Engineer: The target is Leptin-B from Percomorphaceae: MYMPLALVYASFLTLPASTSPATKGNVIQIQVHNIVNLAQTTVAHIRKLRMQLLMAPPIEITTPPIKGLASFSHYLKHLDNELQSPDTDLLSQIQADVSSLDGKVQSLGLMMNCPFQPRPTAEVSRFLFPDIHHYWTIAKVENYLESLHLNRDKLKVC

The starting design is a 66-residue minibinder: DNVDESQLGPGELIMHRERQAFKRIVRRAIRVVRRALRAAIAAGDDEETAAHQAELDSLEELLAVL

Structure prediction before any mutation:
């Protein structure tokens, strides 16, 4: 009886990555995976919203390169600020997605001890045509987050 | 409007016409914002002047990429 149990325990002891020294690397990988998945979900929600609202077709825009977690966090906070305009209930799902993504990036940055820049100042904007501005912001979010899966490794460094 | 519509398939034509309709909306918004900007300047309202200038800059940049 002991030999079957010892064999099971020996198999358990040879399993990689379940011990304390590998835990931080595994958690970082899991958090990066979750961030990329949420970004892809956000892009899917944007595309669904565009179809439901018969919004203008997507436009090609240039967004900053993702150089690391700090640069990603900085531009993401800028986009999150743009989404926090008053009277924007139509974008509530996208606002929630980007806010959740910002929170996950912040938590990962704390875990990695990354020096983040201060959150960019939110400008109070009382645009006469906020819906046109929101179209532009959604296009920026879609383009930036669509590129994230190609930059997965960049999220593992500051 | 220098796209040759005779070269577009049905789906491409719909997208082109929607883009042109949206361009017209943006151009109208630009005219309204320019009028509001001139009024804010005349009133000496620096905060409204800055807000309308920021909106105008955004709309003109959008029109340029449509």
């Amino acid at each position: 009886m002991y030999m079957p149990l010892a064999l099971v325990y020996a198999s358990f002891l040879t399993l990689p990555a379940s011990t304390s020294p590998a835990t931080k690397g595994n958690v970082i990988q899991i958090q990066v995976h979750n961030i990329v998945n949420l970004a892809q979900t956000t892009v899917a929600h944007i595309r669904k919203l565009r179809m439901q609202l018969l919004m203008a077709p997507p436009i090609e825009i240039t967004t900053p390169p993702i150089k690391g977690l700090a640069s990603f966090s900085h531009y993401l906070k800028h986009l999150d600020n743009e989404l926090q305009s008053p009277d924007t209930d139509l974008l509530s799902q996208i606002q929630a997605d980007v806010s959740s993504l910002d929170g996950k990036v912040q938590s990962l940055g704390l875990m990695m001890n990354c020096p983040f820049q201060p959150r960019p100042t939110a400008e109070v904007s009382r645009f006469l045509f906020p819906d046109i501005h929101h179209y532009w912001t959604i296009a920026k979010v879609e383009n930036y987050l669509e590129s994230l899966h190609l930059n997965r490794d960049k999220l593992k460094v500051c | 409007d220098n796209v040759d519509e005779s070269q577009l398939g049905p789906g491409e034509l719909i997208m082109h016409r929607e883009r042109q309709a949206f361009k017209r909306i943006v151009r109208r918004a630009i005219r309204v914002v320019r009028r509001a900007l001139r009024a804010a300047i005349a009133a000496g309202d620096d905060e409204e002047t800055a807000a309308h200038q920021a909106e105008l800059d955004s709309l003109e940049e959008l029109l340029a990429v449509l």

How does it sit?

Analyst: Two helices meet the target. On the first, Met15 touches target Pro57, Phe22 touches Ala56 and Tyr135, and Ala29, Val32 and Val33 surround Phe129. The second runs along target residues Arg126 to Trp136. All structures and binding effects here are computed and would need experimental confirmation.

Engineer: Binder Ala29 touches target Phe129, and Glu48 forms a salt bridge with Arg126. Are A29M and E48Q harmful or helpful?

Analyst: Harmful, in the prediction. Met29 adds target Ile132, but Gln48 loses the salt bridge and Met15 leaves Pro57. Either mutation could be responsible.

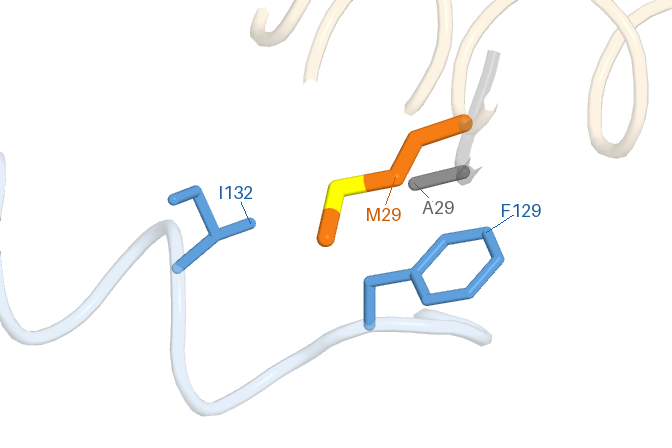
A29M beside target Phe129 and Ile132, with the old side chain gray, the new orange and the target blue. Throughout, dashed lines are the polar contacts of just the one model drawn; the text follows the consensus of the predictions, so the two can differ.

Engineer: Binder Glu55 lies against target Phe127 and Leu128 and hydrogen-bonds to the backbone of Leu128 and Phe129. After E55R, how well does it bind?

Analyst: Probably far less well, and no reliable pose emerges. Glutamate can accept hydrogen bonds from backbone amides, which the longer, positive arginine likely cannot replace.

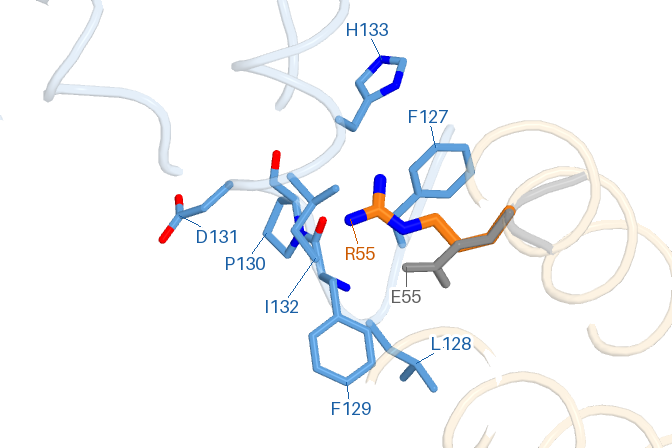
E55R overlaid on the parent's pose, near target Phe127 to His133.

Engineer: Binder Ala54 grazes target Phe127, Glu55 holds that loop, and Leu66 grazes Ile59 and Tyr135. Is binding preserved, improved or reduced following A54V, E55V and L66Q?

Analyst: Greatly reduced, by prediction, with no dependable placement. Valine cannot make Glu55's hydrogen bonds, though the other mutations may contribute.

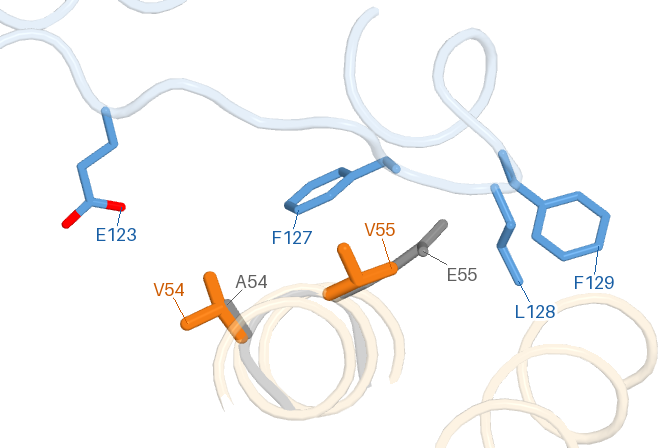
E55V and A54V overlaid on the parent's pose, near target Glu123, Phe127, Leu128 and Phe129.

Engineer: Binder Glu5 and Pro10 have no lasting contacts, while His52 touches target Leu128. Are E5D, P10R and H52L bad news?

Analyst: No, predicted binding rises, and this becomes the parent. Asp5 and Arg10 stay off the interface, Leu52 keeps Leu128, and Val65 gains target Ile61. Pairing two leucines plausibly helps, but no variant isolates it.

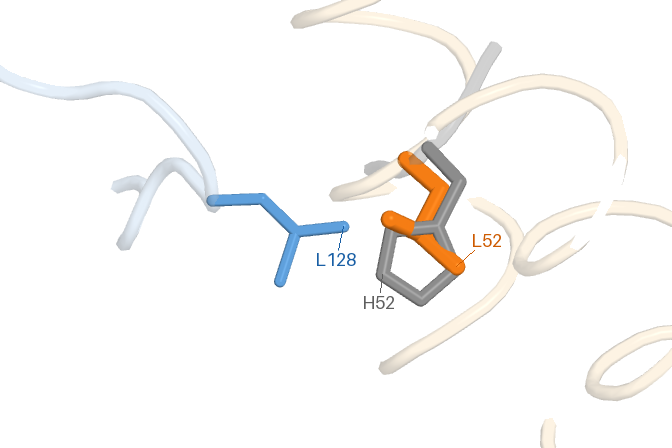
H52L beside target Leu128.

Engineer: Binder Ser58 skims target His133 and Trp136, and Glu55 grips the loop backbone. Do E55A and S58N hurt or help?

Analyst: They hurt badly in the model. Ala55 loses its contacts, Asn58 only skims Trp136, and the binder shifts, bringing its first helix onto target Ile132. Losing the backbone anchor is a likely cause.

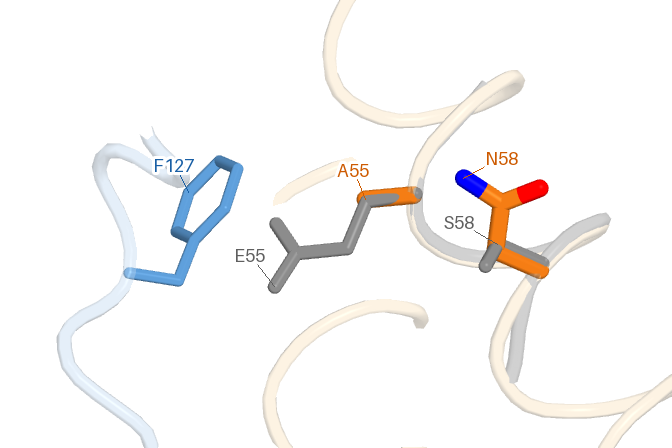
E55A and S58N near target Phe127, with the parent overlaid on the variant's pose.

Engineer: Binder Glu18 touches target Pro57, and Ala54 has no stable partner. How is binding after E18R and A54R?

Analyst: Probably better, and both carry forward. Arg18 keeps Pro57, while Arg54 forms a salt bridge with target Glu123 and a hydrogen bond to Ser125. That new reach may explain the gain, though Arg18 could share the credit.

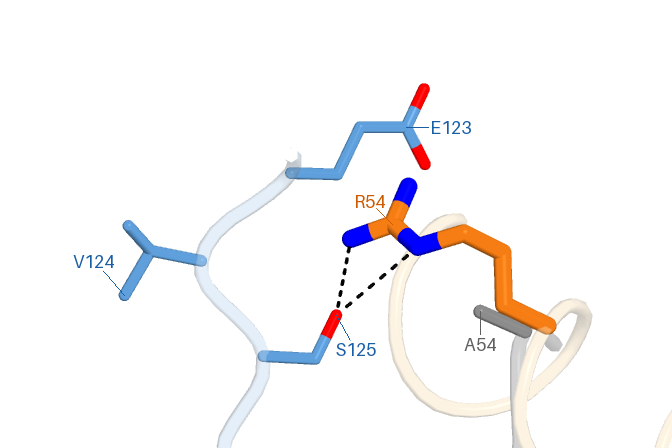
A54R beside target Glu123, Val124 and Ser125.

Engineer: Binder Arg19 hydrogen-bonds to target Pro58's backbone, Leu52 touches Leu128, and Leu62 touches Tyr135 and Trp136. Do R19F, L52W and L62W preserve, improve or reduce binding?

Analyst: They are predicted to reduce it. Phe19 trades its hydrogen bond for target Pro57 and Ile59, Trp52 adds Arg126, and Trp62 swaps Tyr135 for Ile132 and His133. The bulky rings may disturb the fit.

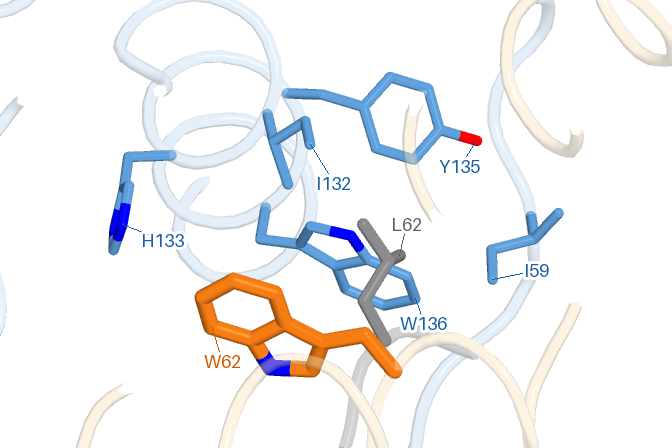
L62W among target Ile59, Ile132, His133, Tyr135 and Trp136.

Engineer: Binder Met15 touches target Pro57, Leu62 touches Tyr135 and Trp136, and Val65 touches Ile61 and Trp136. Do M15W, L62R and V65I spell trouble?

Analyst: Yes, modelled binding suffers greatly. Trp15 adds target Arg50, Met51 and Ala56, but Ile65 loses Ile61. Arg62 leaves Tyr135 and sits near target Lys140, where like charges may repel.

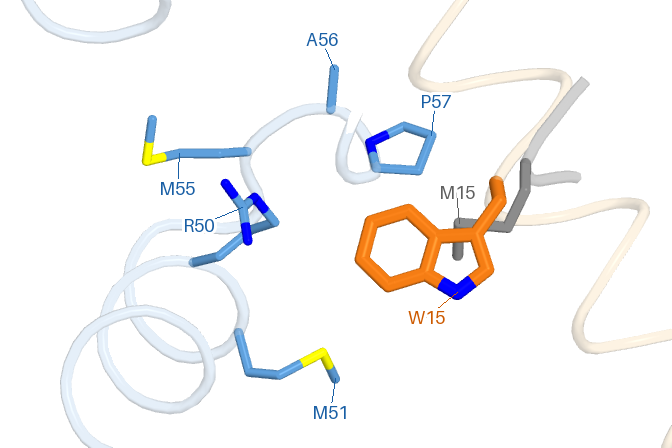
M15W beside target Arg50, Met51, Met55, Ala56 and Pro57.

Engineer: Binder Met15, Ala29 and Leu66 touch target Pro57, Phe129 and Ile59 respectively. Are M15E, A29P and L66F harmful or helpful?

Analyst: Very harmful, as computed. Glu15 moves to target Pro58, Pro29 adds Ile132, and Phe66 adds Pro57, but Arg54's salt bridge disappears. Proline may also distort the first helix.

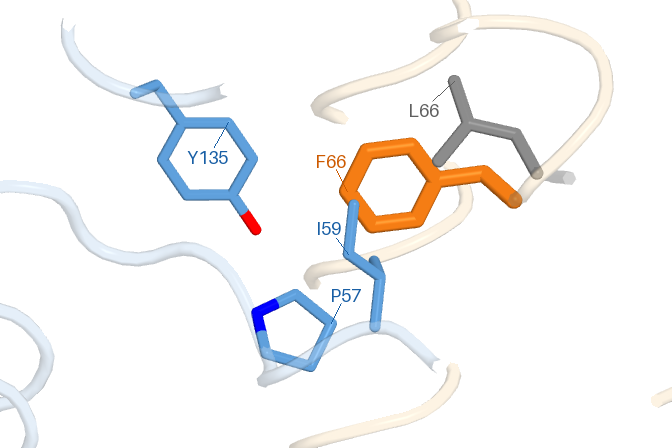
L66F beside target Pro57, Ile59 and Tyr135.

Engineer: Binder Arg19 and Glu55 bond to target backbone, and Leu62 rests on Tyr135 and Trp136. How well does it bind with R19P, E55Q and L62F?

Analyst: Probably much less well. The pose moves and Pro19 loses contact, although Gln55 bonds to the backbone of target Arg126 and Leu128, and Phe62 adds Ile59 and Ile132. A helical proline and the lost Phe129 bond are both suspects.

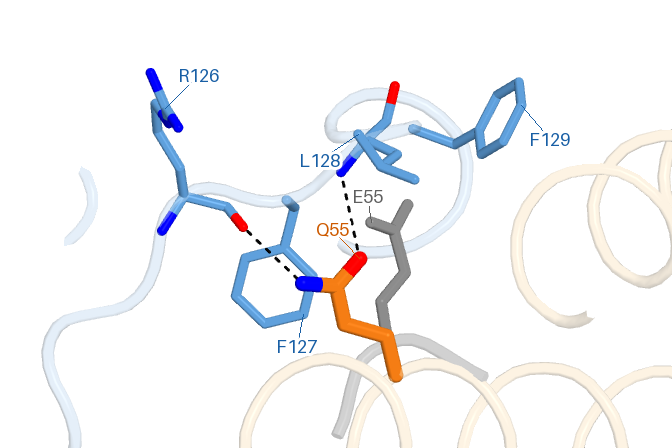
E55Q beside target Arg126 to Phe129.

Engineer: Take binder Leu62 alone, against target Tyr135 and Trp136. Does L62M preserve, improve or reduce binding?

Analyst: It sharply reduces predicted binding. Met62 keeps Trp136 but swaps Tyr135 for Ile132 and His133, and Val65 loses target Ile61. Both side chains are hydrophobic, so leucine's shape seems to matter.

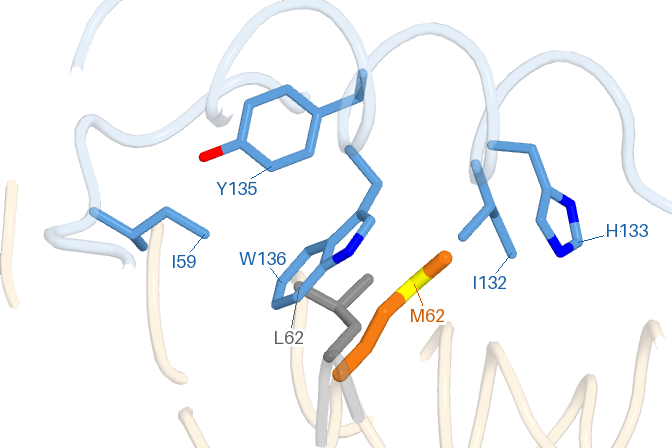
L62M among target Ile59, Ile132, His133, Tyr135 and Trp136.

Engineer: Binder Arg54 pairs with target Glu123, Glu55 holds the loop, and Leu59 touches Ile132. Are R54E, E55D and L59P bad news?

Analyst: Yes, expected binding falls steeply. Glu54 loses its partners, and Pro59 only brushes Ile132. Asp55 forms a salt bridge with target Arg126 but lacks the backbone bonds, perhaps being too short. Proline may strain the helix too.

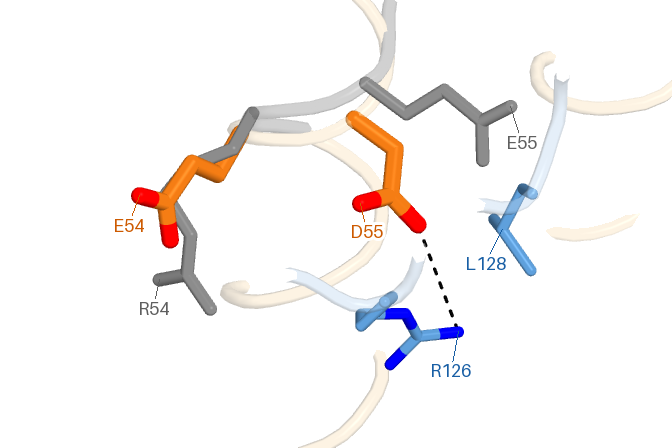
E55D and R54E near target Arg126 and Leu128, with the parent overlaid on the variant's pose.

Engineer: Binder Ile25 just brushes target Ile132. Does I25Y harm or help?

Analyst: It helps in the prediction, giving a new parent. Tyr25 lies against target Phe129, Asp131 and Ile132 and hydrogen-bonds to Asp131. Its ring likely fills unused space while its hydroxyl finds a polar partner.

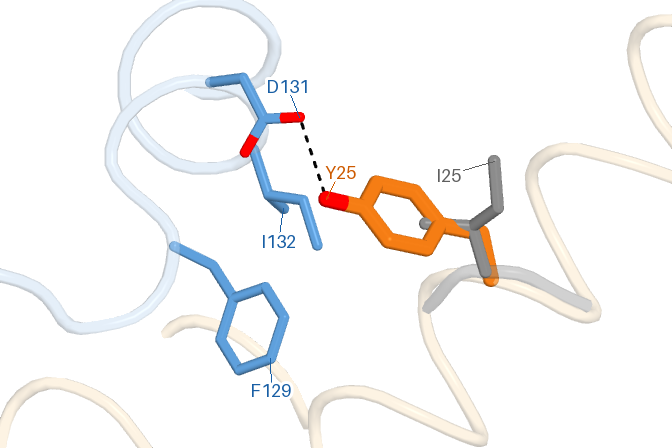
I25Y beside target Phe129, Asp131 and Ile132.

Engineer: Binder Ala29 touches target Phe129, Arg54 pairs with Glu123, and Glu55 bonds to the loop. How is binding after A29V, R54Y and E55L?

Analyst: Probably far weaker, with no trustworthy pose. Removing both the salt bridge and the backbone anchor could explain it, and Val29's share is unknown.

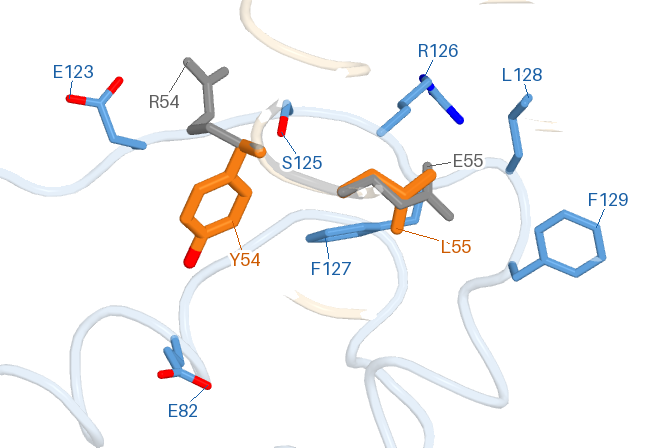
E55L and R54Y overlaid on the parent's pose, near target Glu123 and Ser125 to Phe129.

Engineer: Binder Glu61 lies on target Trp136. Is binding preserved, improved or reduced following E61Q?

Analyst: Preserved, by prediction, and the parent stays. Gln61 keeps that contact, and Ser58 gains a hydrogen bond to Trp136. The charge appears dispensable.

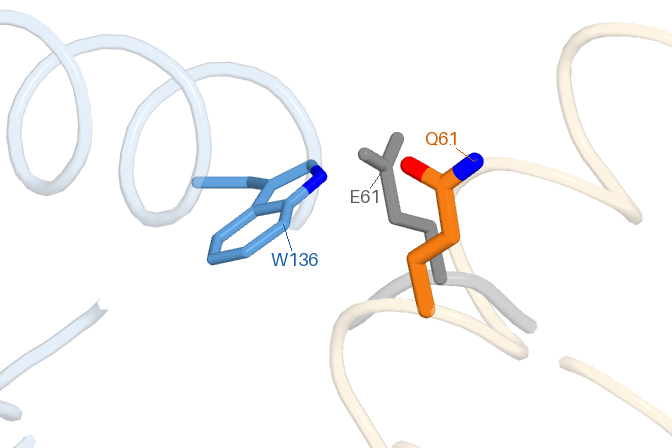
E61Q beside target Trp136.

Engineer: Binder Glu55 bonds to target Leu128 and Phe129, and Leu62 touches Tyr135 and Trp136. Are E55T and L62I bad news?

Analyst: Yes, computed binding suffers. Thr55 bonds to target Arg126's backbone instead, Ile62 loses Tyr135, and Val33 and Leu52 leave Leu128. Glu48's salt bridge to Arg126 apparently cannot compensate.

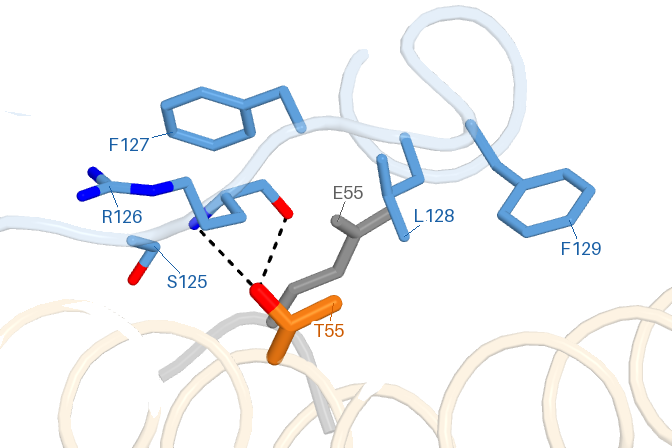
E55T beside target Ser125 to Phe129.

Engineer: Which design comes out best?

Analyst: The one carrying E5D, P10R, E18R, I25Y, H52L and A54R, predicted to bind far better than the start: DNVDDSQLGRGELIMHRRRQAFKRYVRRAIRVVRRALRAAIAAGDDEETAALQRELDSLEELLAVL

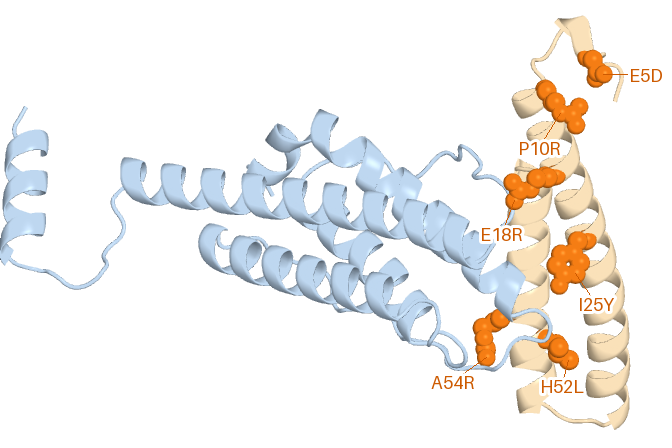
The final complex, with the target pale blue, the binder pale orange and the mutated side chains as orange spheres.

Engineer: What does this target want?

Analyst: The predictions favor binder Glu55 against the backbone of target Leu128 and Phe129, and Leu62 against Tyr135 and Trp136. Every variant replacing either fares worse. They favor Tyr25 reaching target Asp131 and, less certainly, Arg54 pairing with Glu123 and Leu52 meeting Leu128.

Around these, the modelled interface uses hydrophobic side chains: binder Ala29, Val32 and Val33 on target Phe129, Phe22 and Leu59 on Ile132, Met15 on Pro57, and Val65 and Leu66 on Ile61 and Ile59. Binder position 61 accepts glutamate or glutamine. The predictions discourage helical prolines, positive charge near target Lys140, and bulk that displaces existing contacts, though those warnings come from combined mutations.